# Designing a minibinder against a DUF507 family protein

A helical surface rich in charged side chains poses a chemical problem: water already solvates it well, so a binder must compensate for the water it displaces. The target here, a DUF507 family protein from Actinomycetota, presented such a surface to an 88-residue minibinder.

Target sequence: MVDEIEEFVRRGKLWNKDDLNELIGRLEAEAEATDDPIPHQLSAPLRALLVRMRIGDVPNRLASDVEGIVYPRLWKVMEAARDGLPDAELRTRIEVFNRRLSRTFAQER

Starting binder: GIKDFLKKLKKEAKKAGGKKGRRVARIIGDLIAEISDLENSLAKIIYLLHHHHHDHHHEEKLAEAIIDYIVVLEEVVDTIEDIINAAA

Predicted complex (target, then binder):
Amino acid sequence: MVDEIEEFVRRGKLWNKDDLNELIGRLEAEAEATDDPIPHQLSAPLRALLVRMRIGDVPNRLASDVEGIVYPRLWKVMEAARDGLPDAELRTRIEVFNRRLSRTFAQER
Amino acid sequence: GIKDFLKKLKKEAKKAGGKKGRRVARIIGDLIAEISDLENSLAKIIYLLHHHHHDHHHEEKLAEAIIDYIVVLEEVVDTIEDIINAAA
């Protein structure tokens, strides 16, 4: 999880569907291989974003906002995992990321 | 209160108009919702401090509630930074 998130954020290609799908796939594979629900919990908001990208449901005016939500919050999840912080902190960081990302799209209506 | 103040700021950002004004207003809306999340997290801590009898997991529950509060507070700060960046 840590290396995959770091690589993805450093590349900075959020809007590349193949790069995002690869990150999602690696998180889901890790969750299954280790029987750890945390990488799967993180993959959920990312998969929701990928679906929006595939169906063309990301307004161009939100692109910078979504980048500003995604990159810093993925980095904070990576840092918590890298530093061995409690699962409760990892789960809550993922939860606040998911809520903020969901809310930004909900308000566009 | 703080949420009422933020609602007024959101209105002023919309009134200012343009793409910038709408972006700022949208992020203020996210902040208002996160202030409610923070209030709920604090209420959980206060409840646990006043209801600590007959629960042998009380200290663990309190520690997790404090962690939740700290992480939600950090997210509030991050959202404020997003507003500042959008307004720049």
């Amino acid at each position: 999880m840590v290396d995959e998130i770091e690589e993805f954020v450093r590349r900075g290609k959020l809007w590349n569907k193949d790069d995002l799908n690869e990150l999602i796939g690696r998180l889901e594979a890790e969750a299954e291989a280790t029987d750890d629900p945390i990488p799967h919990q993180l993959s959920a908001p990312l998969r929701a974003l990928l679906v929006r990208m595939r169906i063309g449901d990301v307004p161009n005016r939100l692109a910078s906002d979504v980048e500003g939500i995604v990159y810093p919050r993925l980095w904070k999840v990576m840092e918590a995992a890298r530093d061995g912080l409690p699962d409760a902190e990892l789960r809550t960081r993922i939860e606040v990321f998911n809520r903020r990302l969901s809310r930004t799209f909900a308000q566009e209506r | 209160g703080i949420k009422d103040f933020l609602k007024k700021l959101k209105k002023e950002a919309k009134k200012a108009g343009g793409k910038k004004g709408r972006r700022v207003a949208r992020i203020i809306g996210d902040l208002i919702a996160e202030i409610s999340d923070l209030e709920n997290s604090l209420a959980k801590i206060i409840y646990l401090l006043h209801h600590h009898h007959h629960d042998h997991h009380h200290e663990e529950k309190l520690a997790e509630a404090i962690i939740d509060y700290i992480v939600v507070l950090e997210e509030v700060v991050d959202t404020i930074e997003d507003i500042i960046n959008a307004a720049a």

Nothing was measured in a laboratory; all structures and outcomes came from computational prediction. Each candidate carried a script-chosen binder mutation and was compared with the reference, meaning the best design so far. Below, contact partners belong to the target unless stated otherwise.

## Helix 2 and the interface margins

Arg23→Pro replaced a helix 2 arginine that formed a salt bridge with target Asp65. Predicted affinity was essentially unchanged, and the starting design remained the reference. Proline made no lasting contact, while binder Arg26 traded its hydrogen bond to Gln107 for others to Arg61 and Arg109, which may have offset the loss.

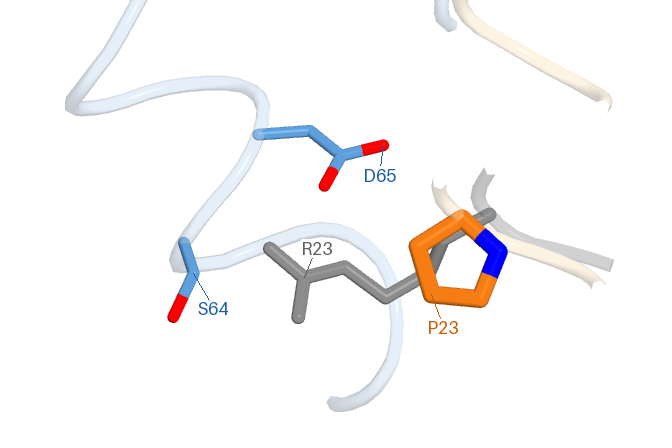
Arg23→Pro beside target Ser64 and Asp65, with the old side chain in gray, the new one in orange and target residues in blue. These views use one predicted model apiece and draw its polar contacts as dashes; the text goes by what most predictions agree on, which may be fewer bonds.

Ala63→Lys changed a helix 3 residue that had no persistent partner. The mutation was computed to be neutral and was not kept. Lysine found no partner either, suggesting that this position lay outside the interface.

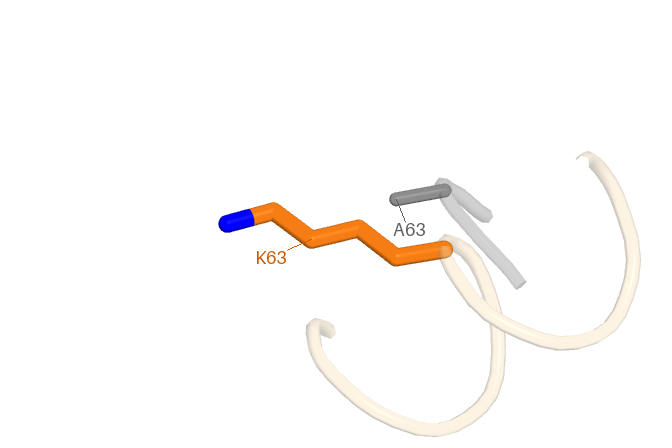
Ala63→Lys, with no target residue near enough to be drawn.

Asp30→Tyr removed a helix 2 carboxylate that paired with target Arg100 and hydrogen-bonded to Gln107. The modelled interface improved, and this candidate became the reference. Tyrosine lay against Arg100, Arg103, Thr104 and Gln107 and hydrogen-bonded to Thr104, while binder Glu34 took up a salt bridge with Arg100. The ring probably helped by covering more surface while a neighboring acid maintained the charge pairing.

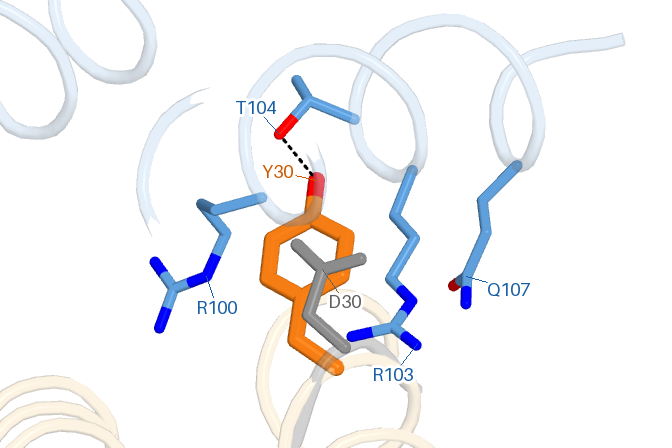
Asp30→Tyr with target Arg100, Arg103, Thr104 and Gln107.

## Facing the target's basic patch

Glu75→Phe altered a helix 3 residue that bridged target Arg73 and Arg100 and rested on Val96. Predicted binding was weaker. The ring touched these same residues and Phe97, but its packing apparently could not make up for the lost salt bridges.

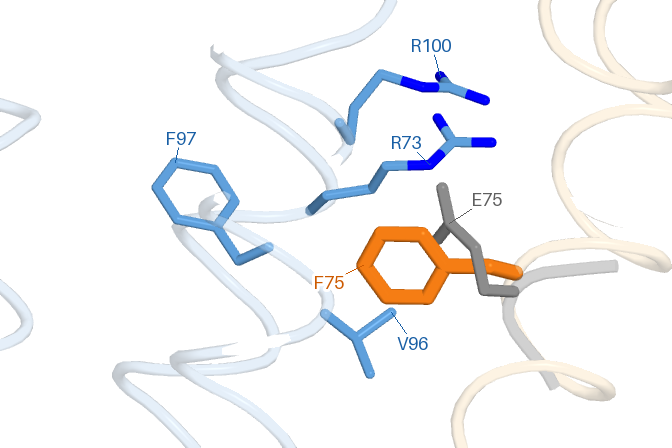
Glu75→Phe among target Arg73, Val96, Phe97 and Arg100.

Glu75→Lys reversed the charge of that same partner of Arg73 and Arg100. Predicted affinity decreased sharply, and the binder could not be placed reliably. Together with the phenylalanine result, this suggested that losing the negative charge was costly and that a positive charge added repulsion.

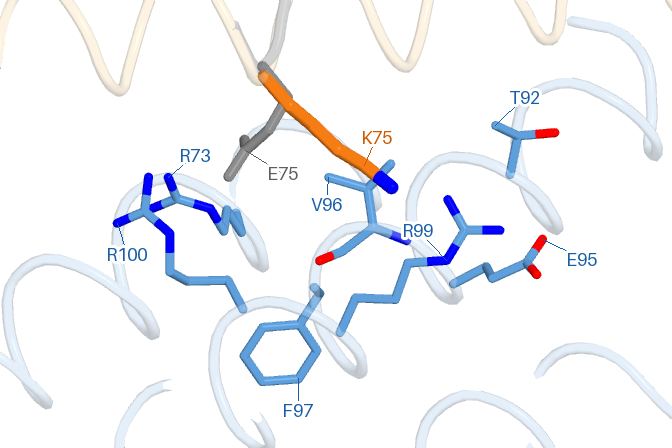
Glu75→Lys laid onto the reference pose, near target residues including Arg73, Val96 and Arg100.

Asp37→Asn put an amide in place of a helix 2 acid that formed salt bridges with target Arg99 and Arg103. The modelled interface deteriorated severely. Asparagine still touched Arg99, but the ion pairs were gone, and binder Glu34 shifted from Arg100 to Arg99 and Arg103. Since aspartate and asparagine are almost the same size, charge was the likely cause.

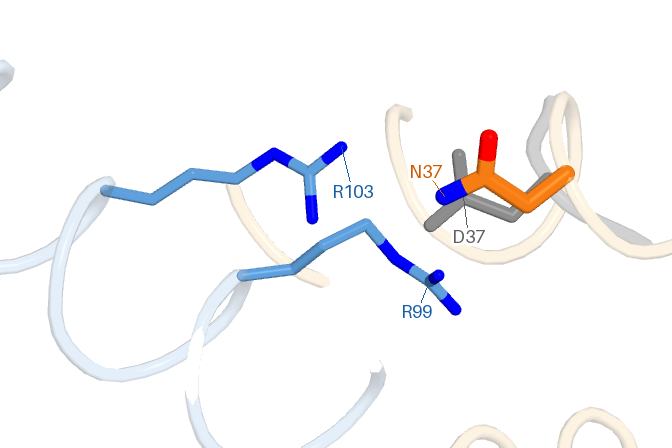
Asp37→Asn with target Arg99 and Arg103.

Glu74→Arg exchanged the helix 3 salt-bridge partner of target Lys76 and Arg93. This was computed to be highly unfavorable. No dependable arrangement of the complex emerged, though repulsion between positive side chains was a plausible explanation.

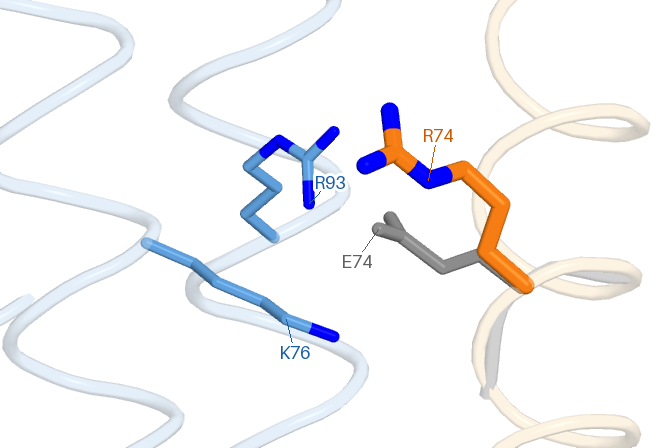
Glu74→Arg superimposed on the reference pose, beside target Lys76 and Arg93.

Glu74→Asp shortened the same partner of Lys76 and Arg93 by a methylene group. Predicted affinity held about level, so the reference kept glutamate. Aspartate preserved the salt bridges, implying that charge mattered more than reach here.

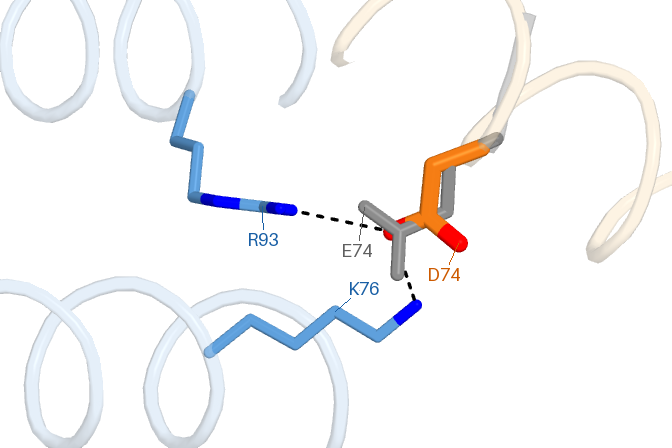
Glu74→Asp with target Lys76 and Arg93.

Thr79→Tyr enlarged a helix 3 residue that hydrogen-bonded to target Arg100. Predicted binding was much weaker. The new tyrosine kept that bond and leaned on Arg100, but binder Tyr30 lost its packing against Arg100 and Arg103 and its hydrogen bond to Thr104. The rings may have competed for space around Arg100.

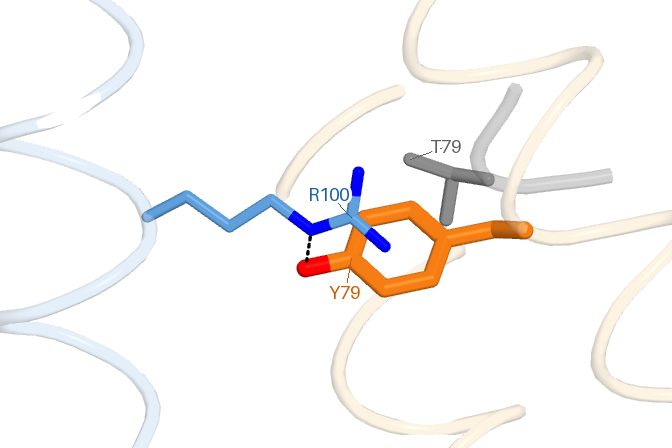
Thr79→Tyr next to target Arg100.

## Along helix 2

Arg26→Lys changed a residue that touched target Leu62 and paired with Asp65, while lying close to the like-charged Arg61. Predicted affinity increased, making Arg26→Lys/Asp30→Tyr the reference. Lysine formed salt bridges with Asp65 and Glu108, along with a backbone hydrogen bond to Gln107. Elsewhere, binder Ile67 reached Pro86 and binder Asp68 hydrogen-bonded to Thr92, although binder Asp82 lost its pairing with Arg100. The smaller cation perhaps fitted between the target's acids with less repulsion from Arg61.

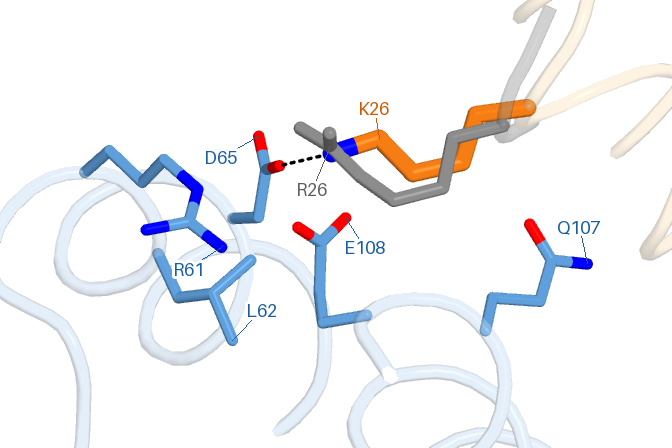
Arg26→Lys with target Arg61, Leu62, Asp65, Gln107 and Glu108.

Asp37→Ile placed a branched hydrocarbon where aspartate paired with target Arg99 and Arg103. A large decrease in predicted affinity followed, and the binding geometry became uncertain. A nonpolar side chain presumably left those arginines without a nearby counter-charge.

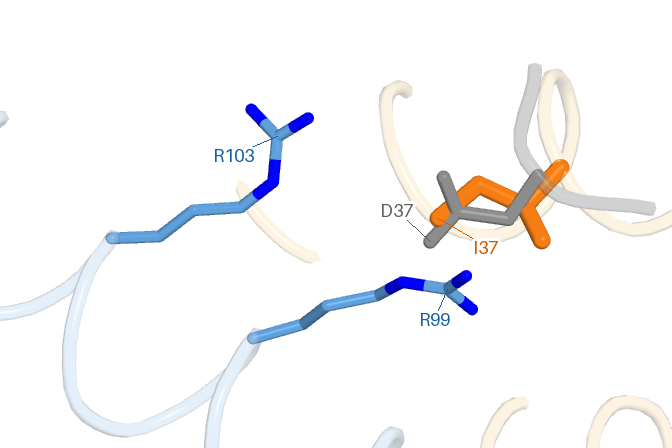
Asp37→Ile overlaid on the reference pose, with target Arg99 and Arg103.

Asp37→Gln offered the same arginines a longer, neutral, polar side chain instead of their salt-bridge partner. It was computed to be strongly unfavorable, with no trustworthy placement of the binder. Asparagine, isoleucine and glutamine differ in shape and polarity but all lack a charge, which pointed to the carboxylate as the important feature.

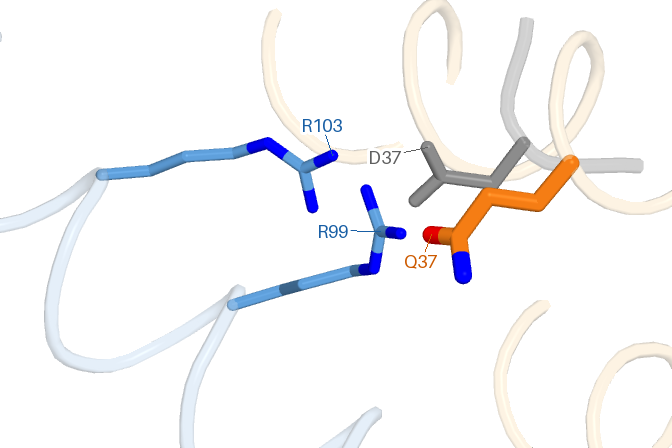
Asp37→Gln laid onto the reference pose, with target Arg99 and Arg103.

## Along the target's last helix

Asp68→Lys reversed a helix 3 charge that sat near the like-charged target Glu95, on a residue that touched and hydrogen-bonded to Thr92. The modelled interface deteriorated. Lysine stayed against Thr92 but lost the hydrogen bond and gained no salt bridge with Glu95. Relieving the repulsion seemingly did not repay that loss, and the arginine-rich surroundings may also have disfavored a cation.

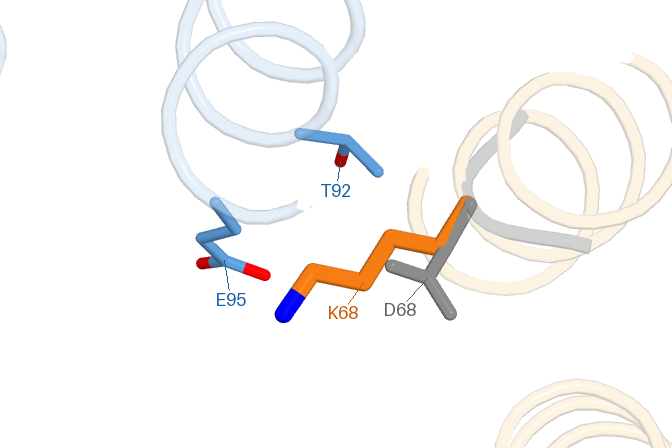
Asp68→Lys with target Thr92 and Glu95.

Glu34→Asp shortened the helix 2 acid paired with target Arg100. Predicted binding became far weaker. The salt bridge survived, and the only contact lost was the backbone hydrogen bond between binder Lys26 and Gln107. Side-chain reach may have mattered, but the contacts did not explain so large an effect.

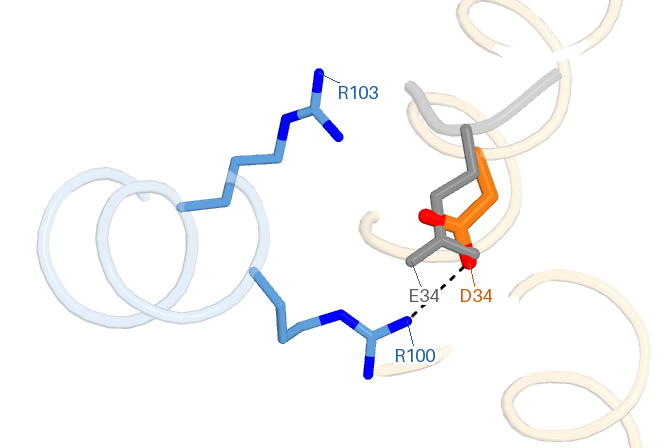
Glu34→Asp near target Arg100 and Arg103.

Val72→Ser substituted a small polar residue for a helix 3 valine that only grazed target Thr92, Val96 and Arg99. Predicted affinity decreased steeply. Serine merely brushed Arg99, and binder Lys26, Ile67 and Asp68 lost interactions with Gln107, Pro86 and Thr92, respectively. Valine may have helped seat the helix, or serine's low helix propensity may have unsettled it.

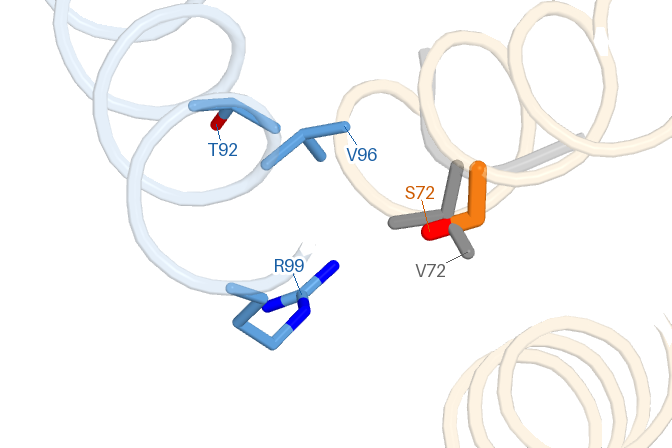
Val72→Ser with target Thr92, Val96 and Arg99.

Ile67→Gln replaced a hydrophobic helix 3 residue nestled against target Pro86, Ala88 and Glu89, where a loop led into the helix. The result was a severe deterioration of the modelled interface. Glutamine touched and hydrogen-bonded to Glu89 but no longer met Pro86 or Ala88. The polar bond was probably a poor substitute for nonpolar packing.

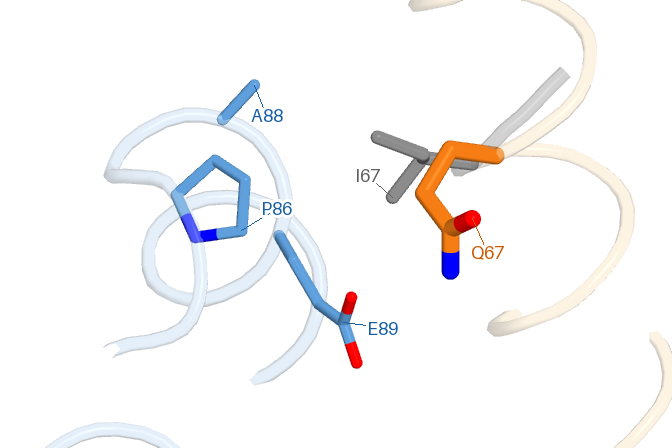
Ile67→Gln with target Pro86, Ala88 and Glu89.

## The whole interface

The best design overall was Arg26→Lys/Asp30→Tyr. Its interface was modelled with confidence, and its predicted binding was much stronger than that of the starting design.

Final binder: GIKDFLKKLKKEAKKAGGKKGRRVAKIIGYLIAEISDLENSLAKIIYLLHHHHHDHHHEEKLAEAIIDYIVVLEEVVDTIEDIINAAA

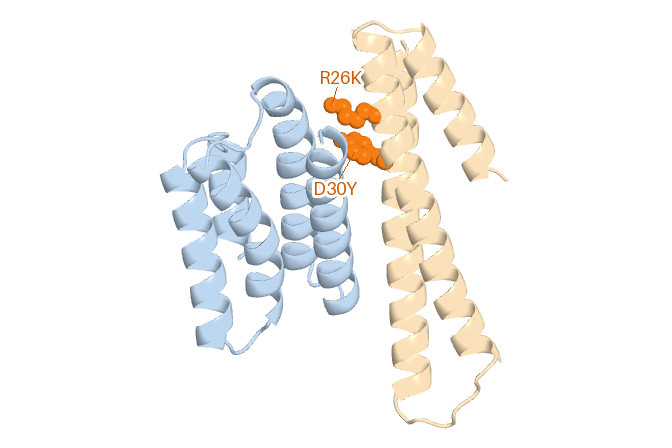
The final complex, with the target in pale blue, the binder in pale orange and the Arg26→Lys/Asp30→Tyr side chains as orange spheres.

The predictions favored a binder that met the target's basic patch with acids: Asp37 facing Arg99 and Arg103, Glu75 facing Arg73 and Arg100, and either glutamate or aspartate at 74 facing Arg93 and nearby Lys76. At binder position 34, the longer glutamate was preferred. The target's acidic Asp65 and Glu108 were better served by lysine than by arginine at 26.

The predictions also favored well-placed packing from the binder: Tyr30 along the target's last helix, Ile67 against Pro86 and Ala88, and Val72 despite its light contact. Small hydrogen-bonding residues suited positions 68 and 79, whereas 23 and 63 tolerated the mutations tried. The changes to avoid were neutralizing 37 or 75, placing a positive charge at 68, 74 or 75, shortening 34, making 67 or 72 polar, and crowding target Arg100 with a ring at 79.